Substitutions in a minibinder against the Cyn operon transcriptional activator

The target was the Cyn operon transcriptional activator from Rhodobacterales.

Target sequence: MRTNLSIRQLQTFAEVMRVGSISEAARSLGRTQPAVSSTISGLEREIGFALFEREKKRLVPKPEAHYFLEEAEAVLKRLTKAGRTIQQVANLEKGTLRIACNPTASSYFMPHALAEFLADKPNVKVSLMMRSSAVVTDWIASQQYDIGVGESSEERSTINARRFALPCLCAIPETSDLADKPVITSRDLANRPLALIHQKNVLGPKVRRAFEEADVPLTHRFEFESVLPALRLVSEGMCYLICDSFSALSHQRGYKEYSGIVFRPFEPAIHLELSLMSPAHRPMSKLAEELVDLLARKLEAYASYKG

Starting binder: MRVLRLTLDEFDELMRFLEANGFDPELDLEVRIEPSPDPDDSTFYVYVDDDDDDFDEVEQFLEWRRRRR

Structure prediction before any mutation:
Amino acid sequence: MRTNLSIRQLQTFAEVMRVGSISEAARSLGRTQPAVSSTISGLEREIGFALFEREKKRLVPKPEAHYFLEEAEAVLKRLTKAGRTIQQVANLEKGTLRIACNPTASSYFMPHALAEFLADKPNVKVSLMMRSSAVVTDWIASQQYDIGVGESSEERSTINARRFALPCLCAIPETSDLADKPVITSRDLANRPLALIHQKNVLGPKVRRAFEEADVPLTHRFEFESVLPALRLVSEGMCYLICDSFSALSHQRGYKEYSGIVFRPFEPAIHLELSLMSPAHRPMSKLAEELVDLLARKLEAYASYKG
Amino acid sequence: MRVLRLTLDEFDELMRFLEANGFDPELDLEVRIEPSPDPDDSTFYVYVDDDDDDFDEVEQFLEWRRRRR
């Protein structure tokens, strides 16, 4: 069902909930009591039920009001964050390299690449923003950012992209009999406990499809939102995981979170598609070109990683 | 607004702590880097809003790390 809510309605409602009275909310908001009351009544009409009732001149929230408050605060928080982000971008010093990355690339790959790149460049300033791949893509498309890394999307004339196909690997307990095999197949994993990544993650559907197409039963024991918690259970010998090479290489080269894991190539091949992006409609500085070249070489290493 | 000063290793630990404890992958972090001739000595300035749920998770990381040391 579609509703027509306004920010003023949500702000007014949240303030009434916080202070517990119409008169105090009106004072806090710099409005009259009738105006606040009217705004609440309008909100109640729009959502189709009452949020408050009166008991002996006191305003008492119904249970539904507390559930609705959680939603209203989430919307208001998101609006505040959007405004803050715009101000942060507007306030960056001229000449700053502006880089946006999805969380996967931000966790190990980008910080280490940047630290290396900047080691002989003490006067260069860099801003790194961690955002979803969709947001990164939009920011590059709008020409506001110099370099972006995120999951590949449809081509846009506003973006120059270099694409990398990062292989998935099988994370295996080192005590497993499979650790001796040079390549792990879906047949090797038949009837073995798997950890799967939630369906919203791009890898989950690809893993399920690889087993379906091989006519191999997919036996899963765990489902996770992200790779790192699953790697903990692999290290404890409880499951196997098919994961991206970012996660695998970061674990091998970087700060090992868990011991007792080996990574092996997986067949049938599954790839995570990543894009190294720059704006198409403005020239790239020499500095940005140098960084793109460095990032591309490092991404090629991830693309060739086999365990 | 709070600003954390982290080394490269500390930033890696922060990111892994946040992921391991189920942080939202769409968490909005602004990071600025002060470089060093030794990359391991680079300083990462992480800007976090004091009133944000994201700040509470960062504070949990700092407490967790102090207990380990």
């Amino acid at each position: 069902m579609r509703t027509n809510l306004s920010i003023r309605q949500l702000q007014t409602f949240a303030e009434v909930m916080r202070v517990g009275s119409i008169s105090e909310a009106a004072r806090s908001l710099g409005r009259t009591q009738p105006a606040v009351s009217s705004t609440i009544s309008g909100l109640e009409r729009e959502i189709g039920f009452a949020l408050f009732e009166r008991e002996k001149k006191r305003l008492v929230p119904k249970p539904e009001a507390h559930y609705f408050l959680e939603e209203a605060e989430a919307v208001l928080k998101r609006l505040t964050k959007a405004g803050r982000t715009i101000q942060q971008v507007a306030n960056l010093e001229k000449g700053t390299l502006r880089i946006a990355c999805n969380p996967t690339a931000s966790s190990y790959f980008m910080p280490h690449a940047l630290a290396e790149f900047l080691a002989d460049k003490p006067n260069v300033k860099v801003s790194l923003m961690m955002r979803s791949s969709a947001v990164v893509t939009d920011w590059i498309a709008s020409q506001q950012y110099d370099i972006g890394v995120g999951e590949s999307s449809e081509e846009r004339s506003t973006i120059n992209a270099r694409r990398f196909a990062l292989p998935c690997l099988c994370a295996i307990p080192e005590t497993s009999d499979l650790a001796d095999k040079p390549v792990i197949t879906s047949r090797d994993l038949a009837n073995r406990p798997l950890a799967l990544i939630h369906q919203k993650n791009v890898l989950g559907p690809k893993v399920r499809r690889a087993f379906e197409e091989a006519d191999v039963p997919l036996t899963h024991r765990f489902e996770f939102e992200s790779v790192l918690p699953a790697l903990r259970l692999v290290s404890e010998g409880m499951c196997y995981l098919i994961c991206d090479s970012f996660s695998a290489l970061s674990h091998q080269r970087g700060y090992k979170e868990y011991s007792g894991i080996v990574f092996r190539p997986f067949e049938p091949a599954i790839h995570l598609e990543l894009s190294l992006m720059s704006p198409a409609h403005r020239p790239m500085s020499k500095l940005a070109e140098e960084l793109v070249d460095l990032l591309a070489r490092k991404l090629e290493a991830y693309a060739s990683y086999k365990g | 607004m709070r600003v954390l000063r982290l080394t490269l290793d500390e930033f890696d630990e922060l990111m892994r702590f946040l992921e391991a404890n189920g942080f939202d992958p769409e968490l909005d972090l602004e990071v600025r880097i002060e470089p060093s001739p030794d990359p391991d000595d680079s300083t990462f300035y992480v800007y976090v809003d004091d009133d944000d749920d994201d700040f509470d998770e960062v504070e949990q990381f700092l407490e967790w790390r102090r207990r380990r040391r």

All structures and binding changes described here were predicted by computation, not observed in experiments.

1. The first candidate carried D12→H/E30→H. Binder D12, in the first helix, had hydrogen-bonded to target H112, and binder E30, in the second strand, to target Q88. Predicted affinity decreased sharply, and the starting binder remained the current lead. Both histidines packed against the old partners without those hydrogen bonds, a loss that a new bond from H30 to target S127 apparently could not offset.

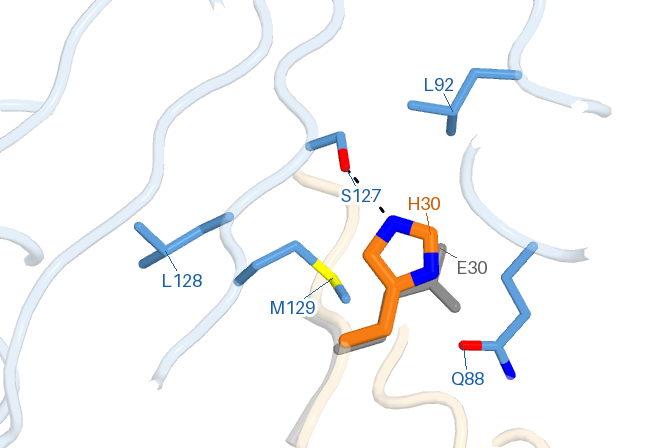
E30→H beside target Q88, S127 and M129, with the old side chain gray, the new one orange and target residues blue. Only one of the repeated predictions is pictured each time, with dashes for its possible hydrogen bonds; the text counts only contacts that most of the models share.

2. In P37→L/D54→E, the binder's loop proline had grazed target A119, and its second-helix aspartate had formed a salt bridge with target K81. The calculation disfavored the pair. Both contacts persisted, leaving the decline unexplained.

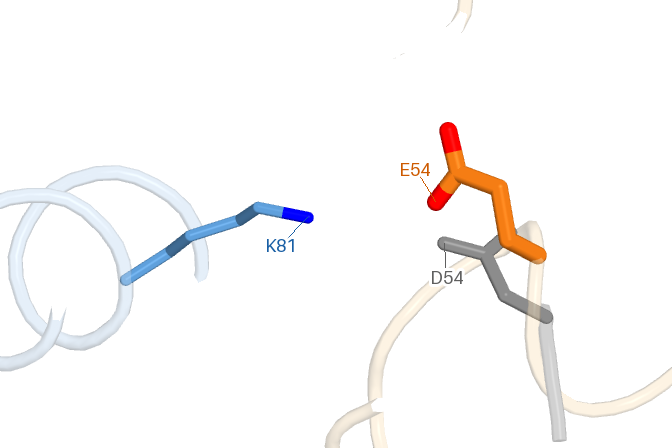
D54→E beside target K81.

3. D28→E/S42→A altered two binder loops, where D28 had paired with target R131 and S42 had brushed target A115. Predicted affinity increased, and this candidate became the current lead. E28 formed salt bridges with target R78, K81 and R131, while A42 remained peripheral. Glutamate's extra methylene probably let it reach more of this basic patch, although neither substitution was tested alone.

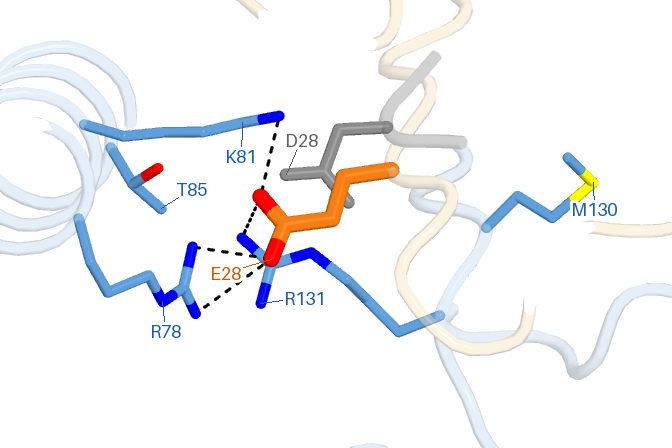
D28→E among target R78, K81 and R131.

4. L8→Q/A42→W replaced a helix leucine lying against target P111 and H112 and a loop alanine near target A115. The candidate was strongly disfavored by the calculation. It could not be placed reliably on the target, so lost hydrophobic packing and crowding by tryptophan were only possible explanations.

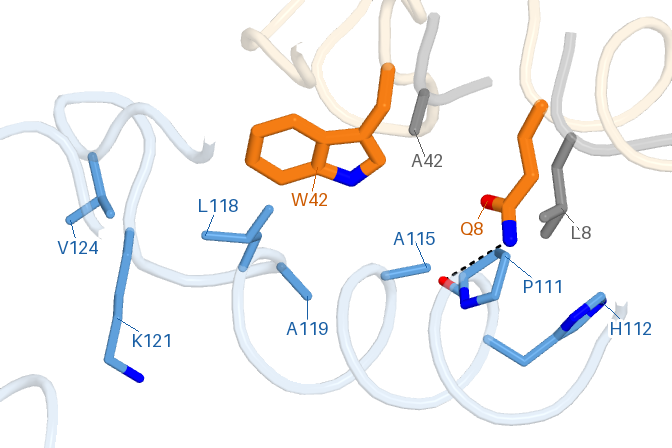
L8→Q/A42→W with target P111, H112, A115 and L118.

5. D9→A/E19→D changed the first helix. Binder D9 had no lasting partner, whereas E19 had touched target L228 and made a backbone hydrogen bond with target S226. Predicted affinity was essentially unchanged, and the current lead was retained. D19 added a hydrogen bond to target S226, perhaps balanced by the loss of binder D51's salt bridge to target R84.

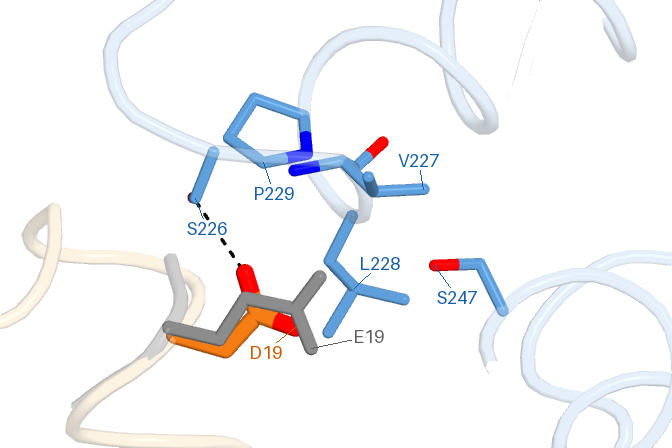
E19→D near target S226, V227 and L228.

6. Before P35→D/F44→L, the loop proline had rested on target L118 and P122, and the third-strand phenylalanine on target P111. The modelled interface deteriorated. The binder shifted, D35 found no stable partner, and L44 scarcely reached target P111, suggesting that a charge and a smaller side chain covered these nonpolar surfaces poorly.

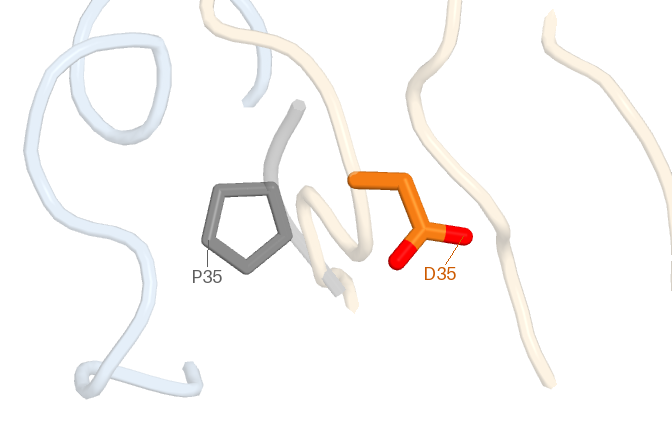
P35→D, with the old binder superimposed on the new pose.

7. A20→L/I33→V involved a helix alanine at the edge of target L228 and P229, and a strand isoleucine that touched target L114 and L118 and paired with the backbone of target V126. The calculation showed no clear preference, so neither substitution was kept. L20 packed against target L228 and P229, while V33 lost target L114; gain and loss may have cancelled.

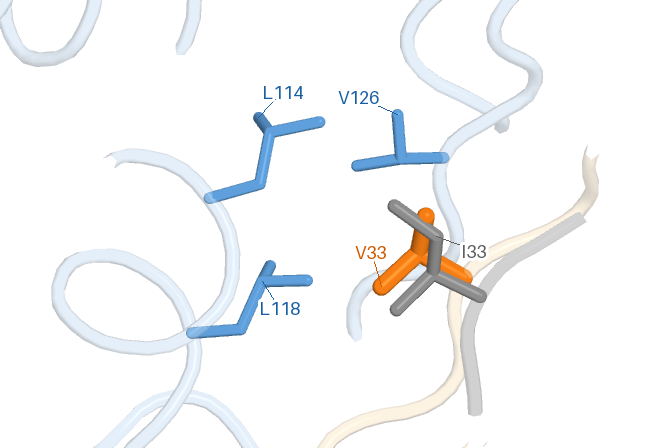
I33→V beside target L114, L118 and V126.

8. E19→D/I33→V recombined two substitutions, at binder positions that had contacted target S226 and L228, and target L114, L118 and V126, respectively. Predicted affinity held level, and the current lead stood. D19 gained hydrogen bonds and V33 again lost target L114. Together with candidates 5 and 7, this suggested that both shorter side chains were tolerated but offered little.

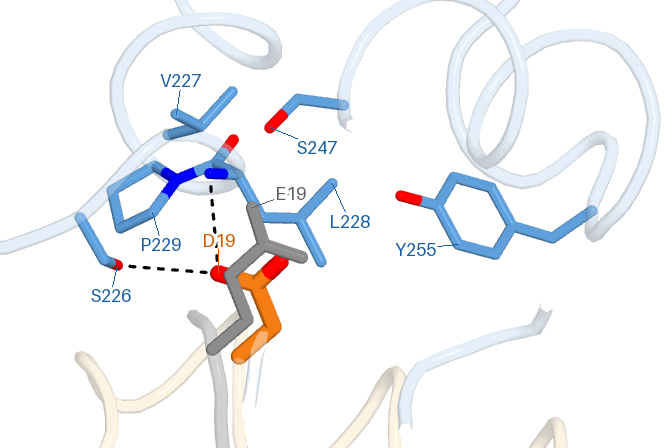
E19→D with target S226, L228 and Y255.

9. Next came E19→D/F23→W/R32→E/R69→Q. Binder E19 had contacted target S226 and L228, F23 had leaned on target P103, R32 had skimmed target L92 and V126, and R69 had no regular partner. The modelled interface was about as good as before, and nothing was carried forward. The larger W23 also reached target M130, but D19 left target L228 and two salt bridges elsewhere disappeared, possibly erasing any benefit.

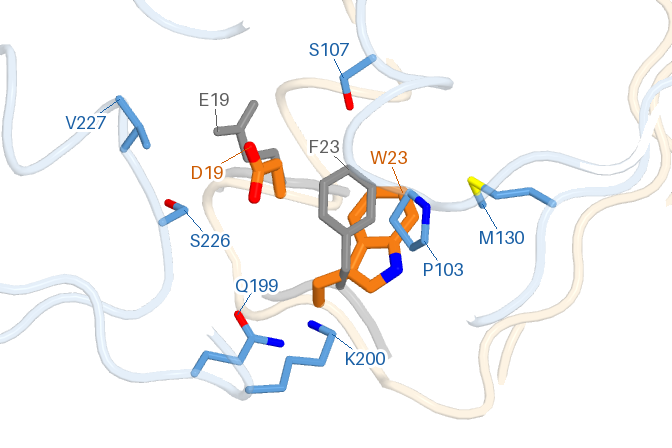
E19→D/F23→W near target P103, M130 and S226.

10. In D9→A/D24→L/V31→I/I33→V, neither aspartate had held a steady contact. On the binder's second strand, V31 had paired with the backbone of target L128, and I33 had contacted target L114, L118 and V126. The modelled interface improved, and all four substitutions entered the current lead. Loop residue L24 settled on target P103 and M130, taking over from binder F23 and L27, while I31 added packing against target L128. Because D9→A and I33→V had appeared in neutral candidates, these hydrophobic additions were the likelier cause, though neither was isolated.

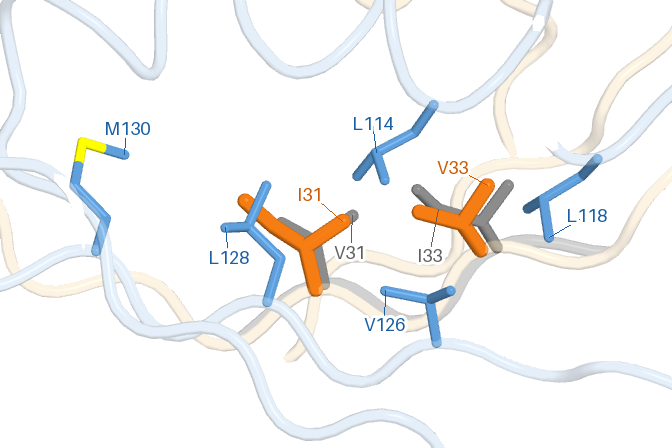
V31→I/I33→V beside target L114, L118, V126 and L128.

11. L8→N/P39→N exchanged the leucine on target P111 and H112 and a loop proline on target A115, E116 and A119. Predicted affinity decreased. N8 made only glancing contacts and N39 none that lasted, consistent with polar amides being poor replacements for nonpolar packing along this target helix.

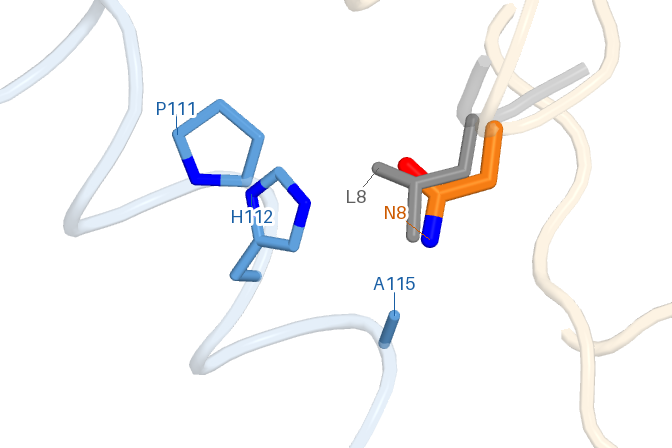
L8→N near target P111, H112 and A115.

12. E19→I/A20→N changed helix neighbors: E19 had engaged target S226 and L228, and A20 had lightly touched target L228 and P229. The calculation disfavored this candidate. The binder moved, I19 met target P103 instead, and binder D12 lost its hydrogen bond to target H112. Losing the link to target S226 may have let the helix slip.

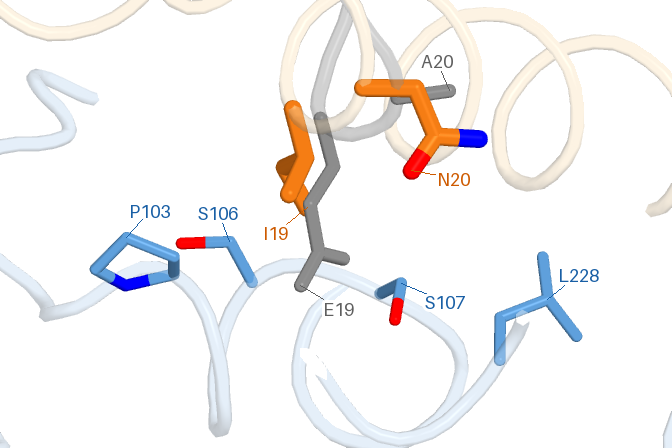
E19→I/A20→N near target P103, S107 and L228, with the old binder superimposed on the new pose.

13. R32→P/F44→K affected two strand residues that had packed against target L92 and P111, respectively. Predicted affinity fell steeply. No dependable bound arrangement emerged. Proline, which lacks an amide hydrogen, may have distorted the pairing strand, and lysine may have brought charge to a nonpolar contact.

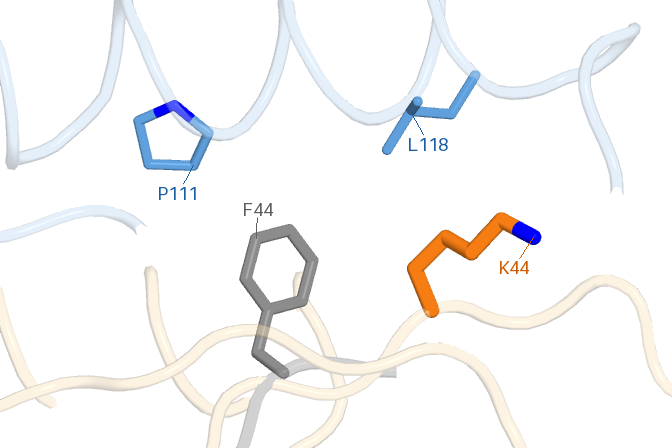
F44→K near target P111 and L118, with the variant superimposed on the earlier design's pose.

14. In L29→R/D51→L, the strand leucine had held target M130 through both backbone hydrogen bonding and packing, and the loop aspartate had paired with target R84. The calculation heavily disfavored the combination. The complex was too uncertain to assign contacts, but adding a positive charge and removing a negative one plausibly clashed with the target's basic patch.

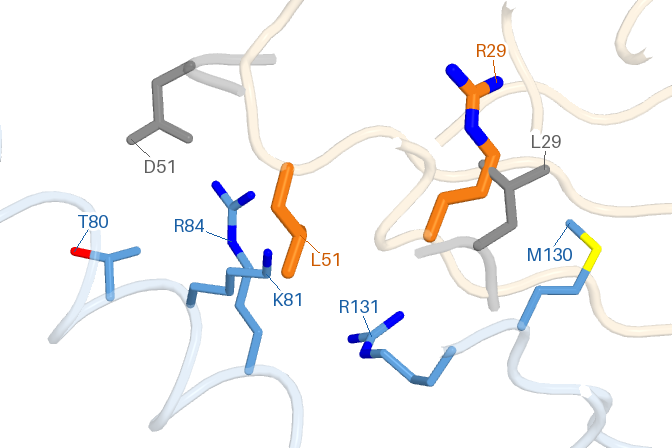
L29→R/D51→L with target K81, R84, M130 and R131.

15. L8→S/L29→W revisited the leucines on target P111 and H112 and on target M130. The modelled interface deteriorated. S8 hardly reached target H112, and W29 kept the backbone bond to target M130 but lost the packing. Serine was probably too small and polar, and tryptophan may have been the wrong shape.

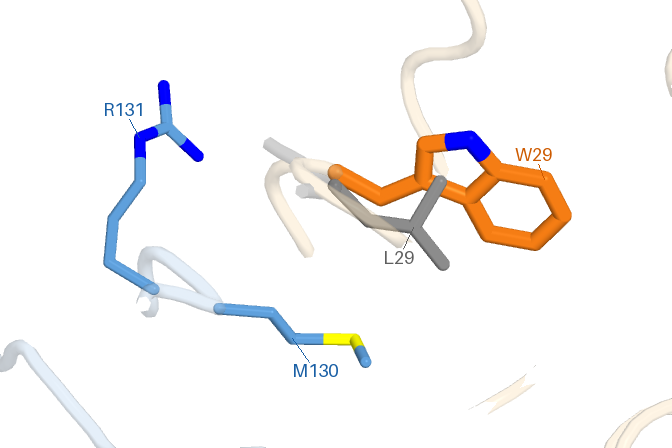
L29→W beside target M130 and R131.

16. E28→D/R32→H shortened the glutamate contacting target R78, K81 and R131 and replaced the arginine on target L92. Predicted affinity barely moved, and the current lead was kept. D28 bridged target K81 and R131, while H32 touched the target only lightly. Either acid therefore seemed workable here, which cautioned against crediting candidate 3 to side-chain length alone.

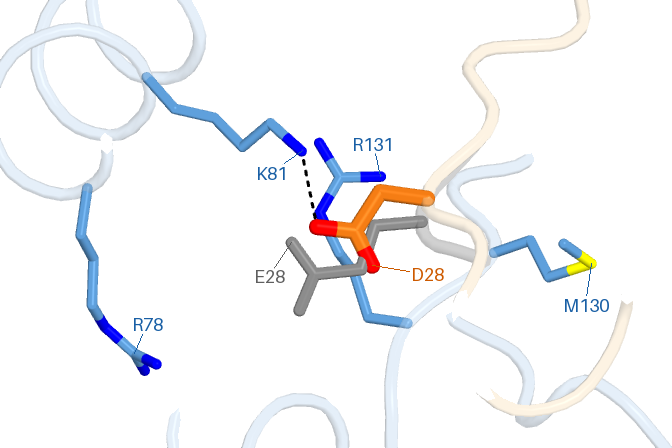
E28→D among target R78, K81 and R131.

17. E19→D/L27→E changed the glutamate at target S226 and L228 and a loop leucine on the fringe of target P103 and M130. The modelled interface deteriorated severely. The binder shifted, E27 paired with target K81, binder E28 lost target R78, and D19 kept only faint contacts. Since E19→D had appeared in three neutral candidates, L27→E was the likelier cause, perhaps by drawing the loop toward the basic patch.

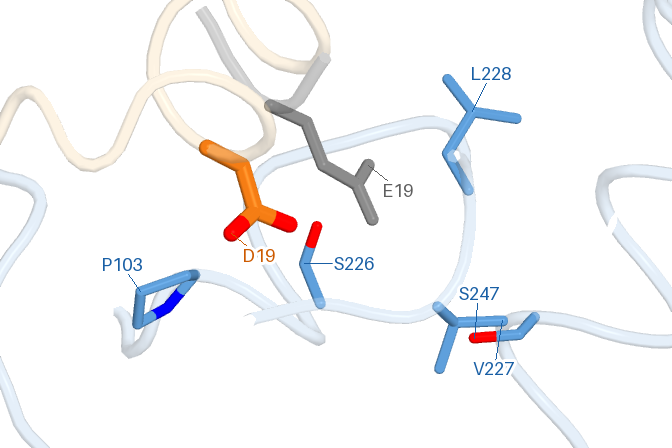
E19→D near target P103, S226 and L228.

Candidate 10 was the best design overall, with a predicted affinity far above that of the starting binder. It carried D9→A/D24→L/D28→E/V31→I/I33→V/S42→A.

Final binder: MRVLRLTLAEFDELMRFLEANGFLPELELEIRVEPSPDPDDATFYVYVDDDDDDFDEVEQFLEWRRRRR

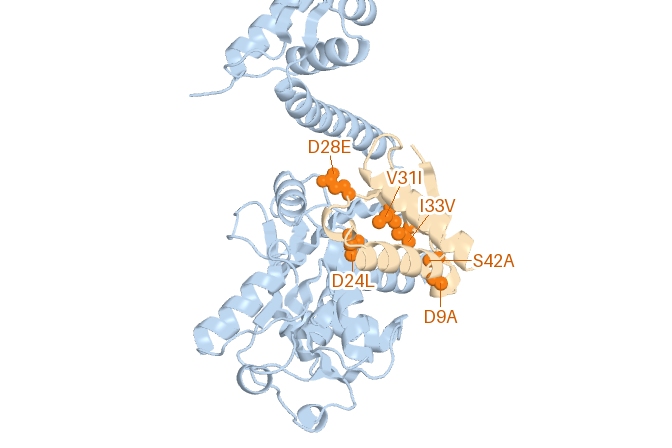
The final complex, with the target pale blue, the binder pale orange and side chains that differ from the start shown as orange spheres.

The predictions favored a binder whose strand positions 29, 31 and 33 paired with the backbones of target M130, L128 and V126 and carried aliphatic side chains. Nonpolar packing surrounded this strand: binder L24 on target P103 and M130, binder L8 and F44 on target P111, and binder P35 and P39 around target L118 and A119. Acids at binder positions 28, 49, 51, 52 and 54 complemented target R78, K81 and R84, while binder D12 and an acid at 19 tied the first helix to target H112 and S226.

Because substitutions were made in groups, individual effects remained inferences. The calculation generally tolerated either acid at binder positions 19 and 28, and valine or isoleucine at 33. It disfavored candidates with polar residues at 8, 35 or 39, charge at 27 or 29, tryptophan at 29 or 42, proline in the pairing strand, replacement of F44, or loss of the acids at 12, 19 and 30.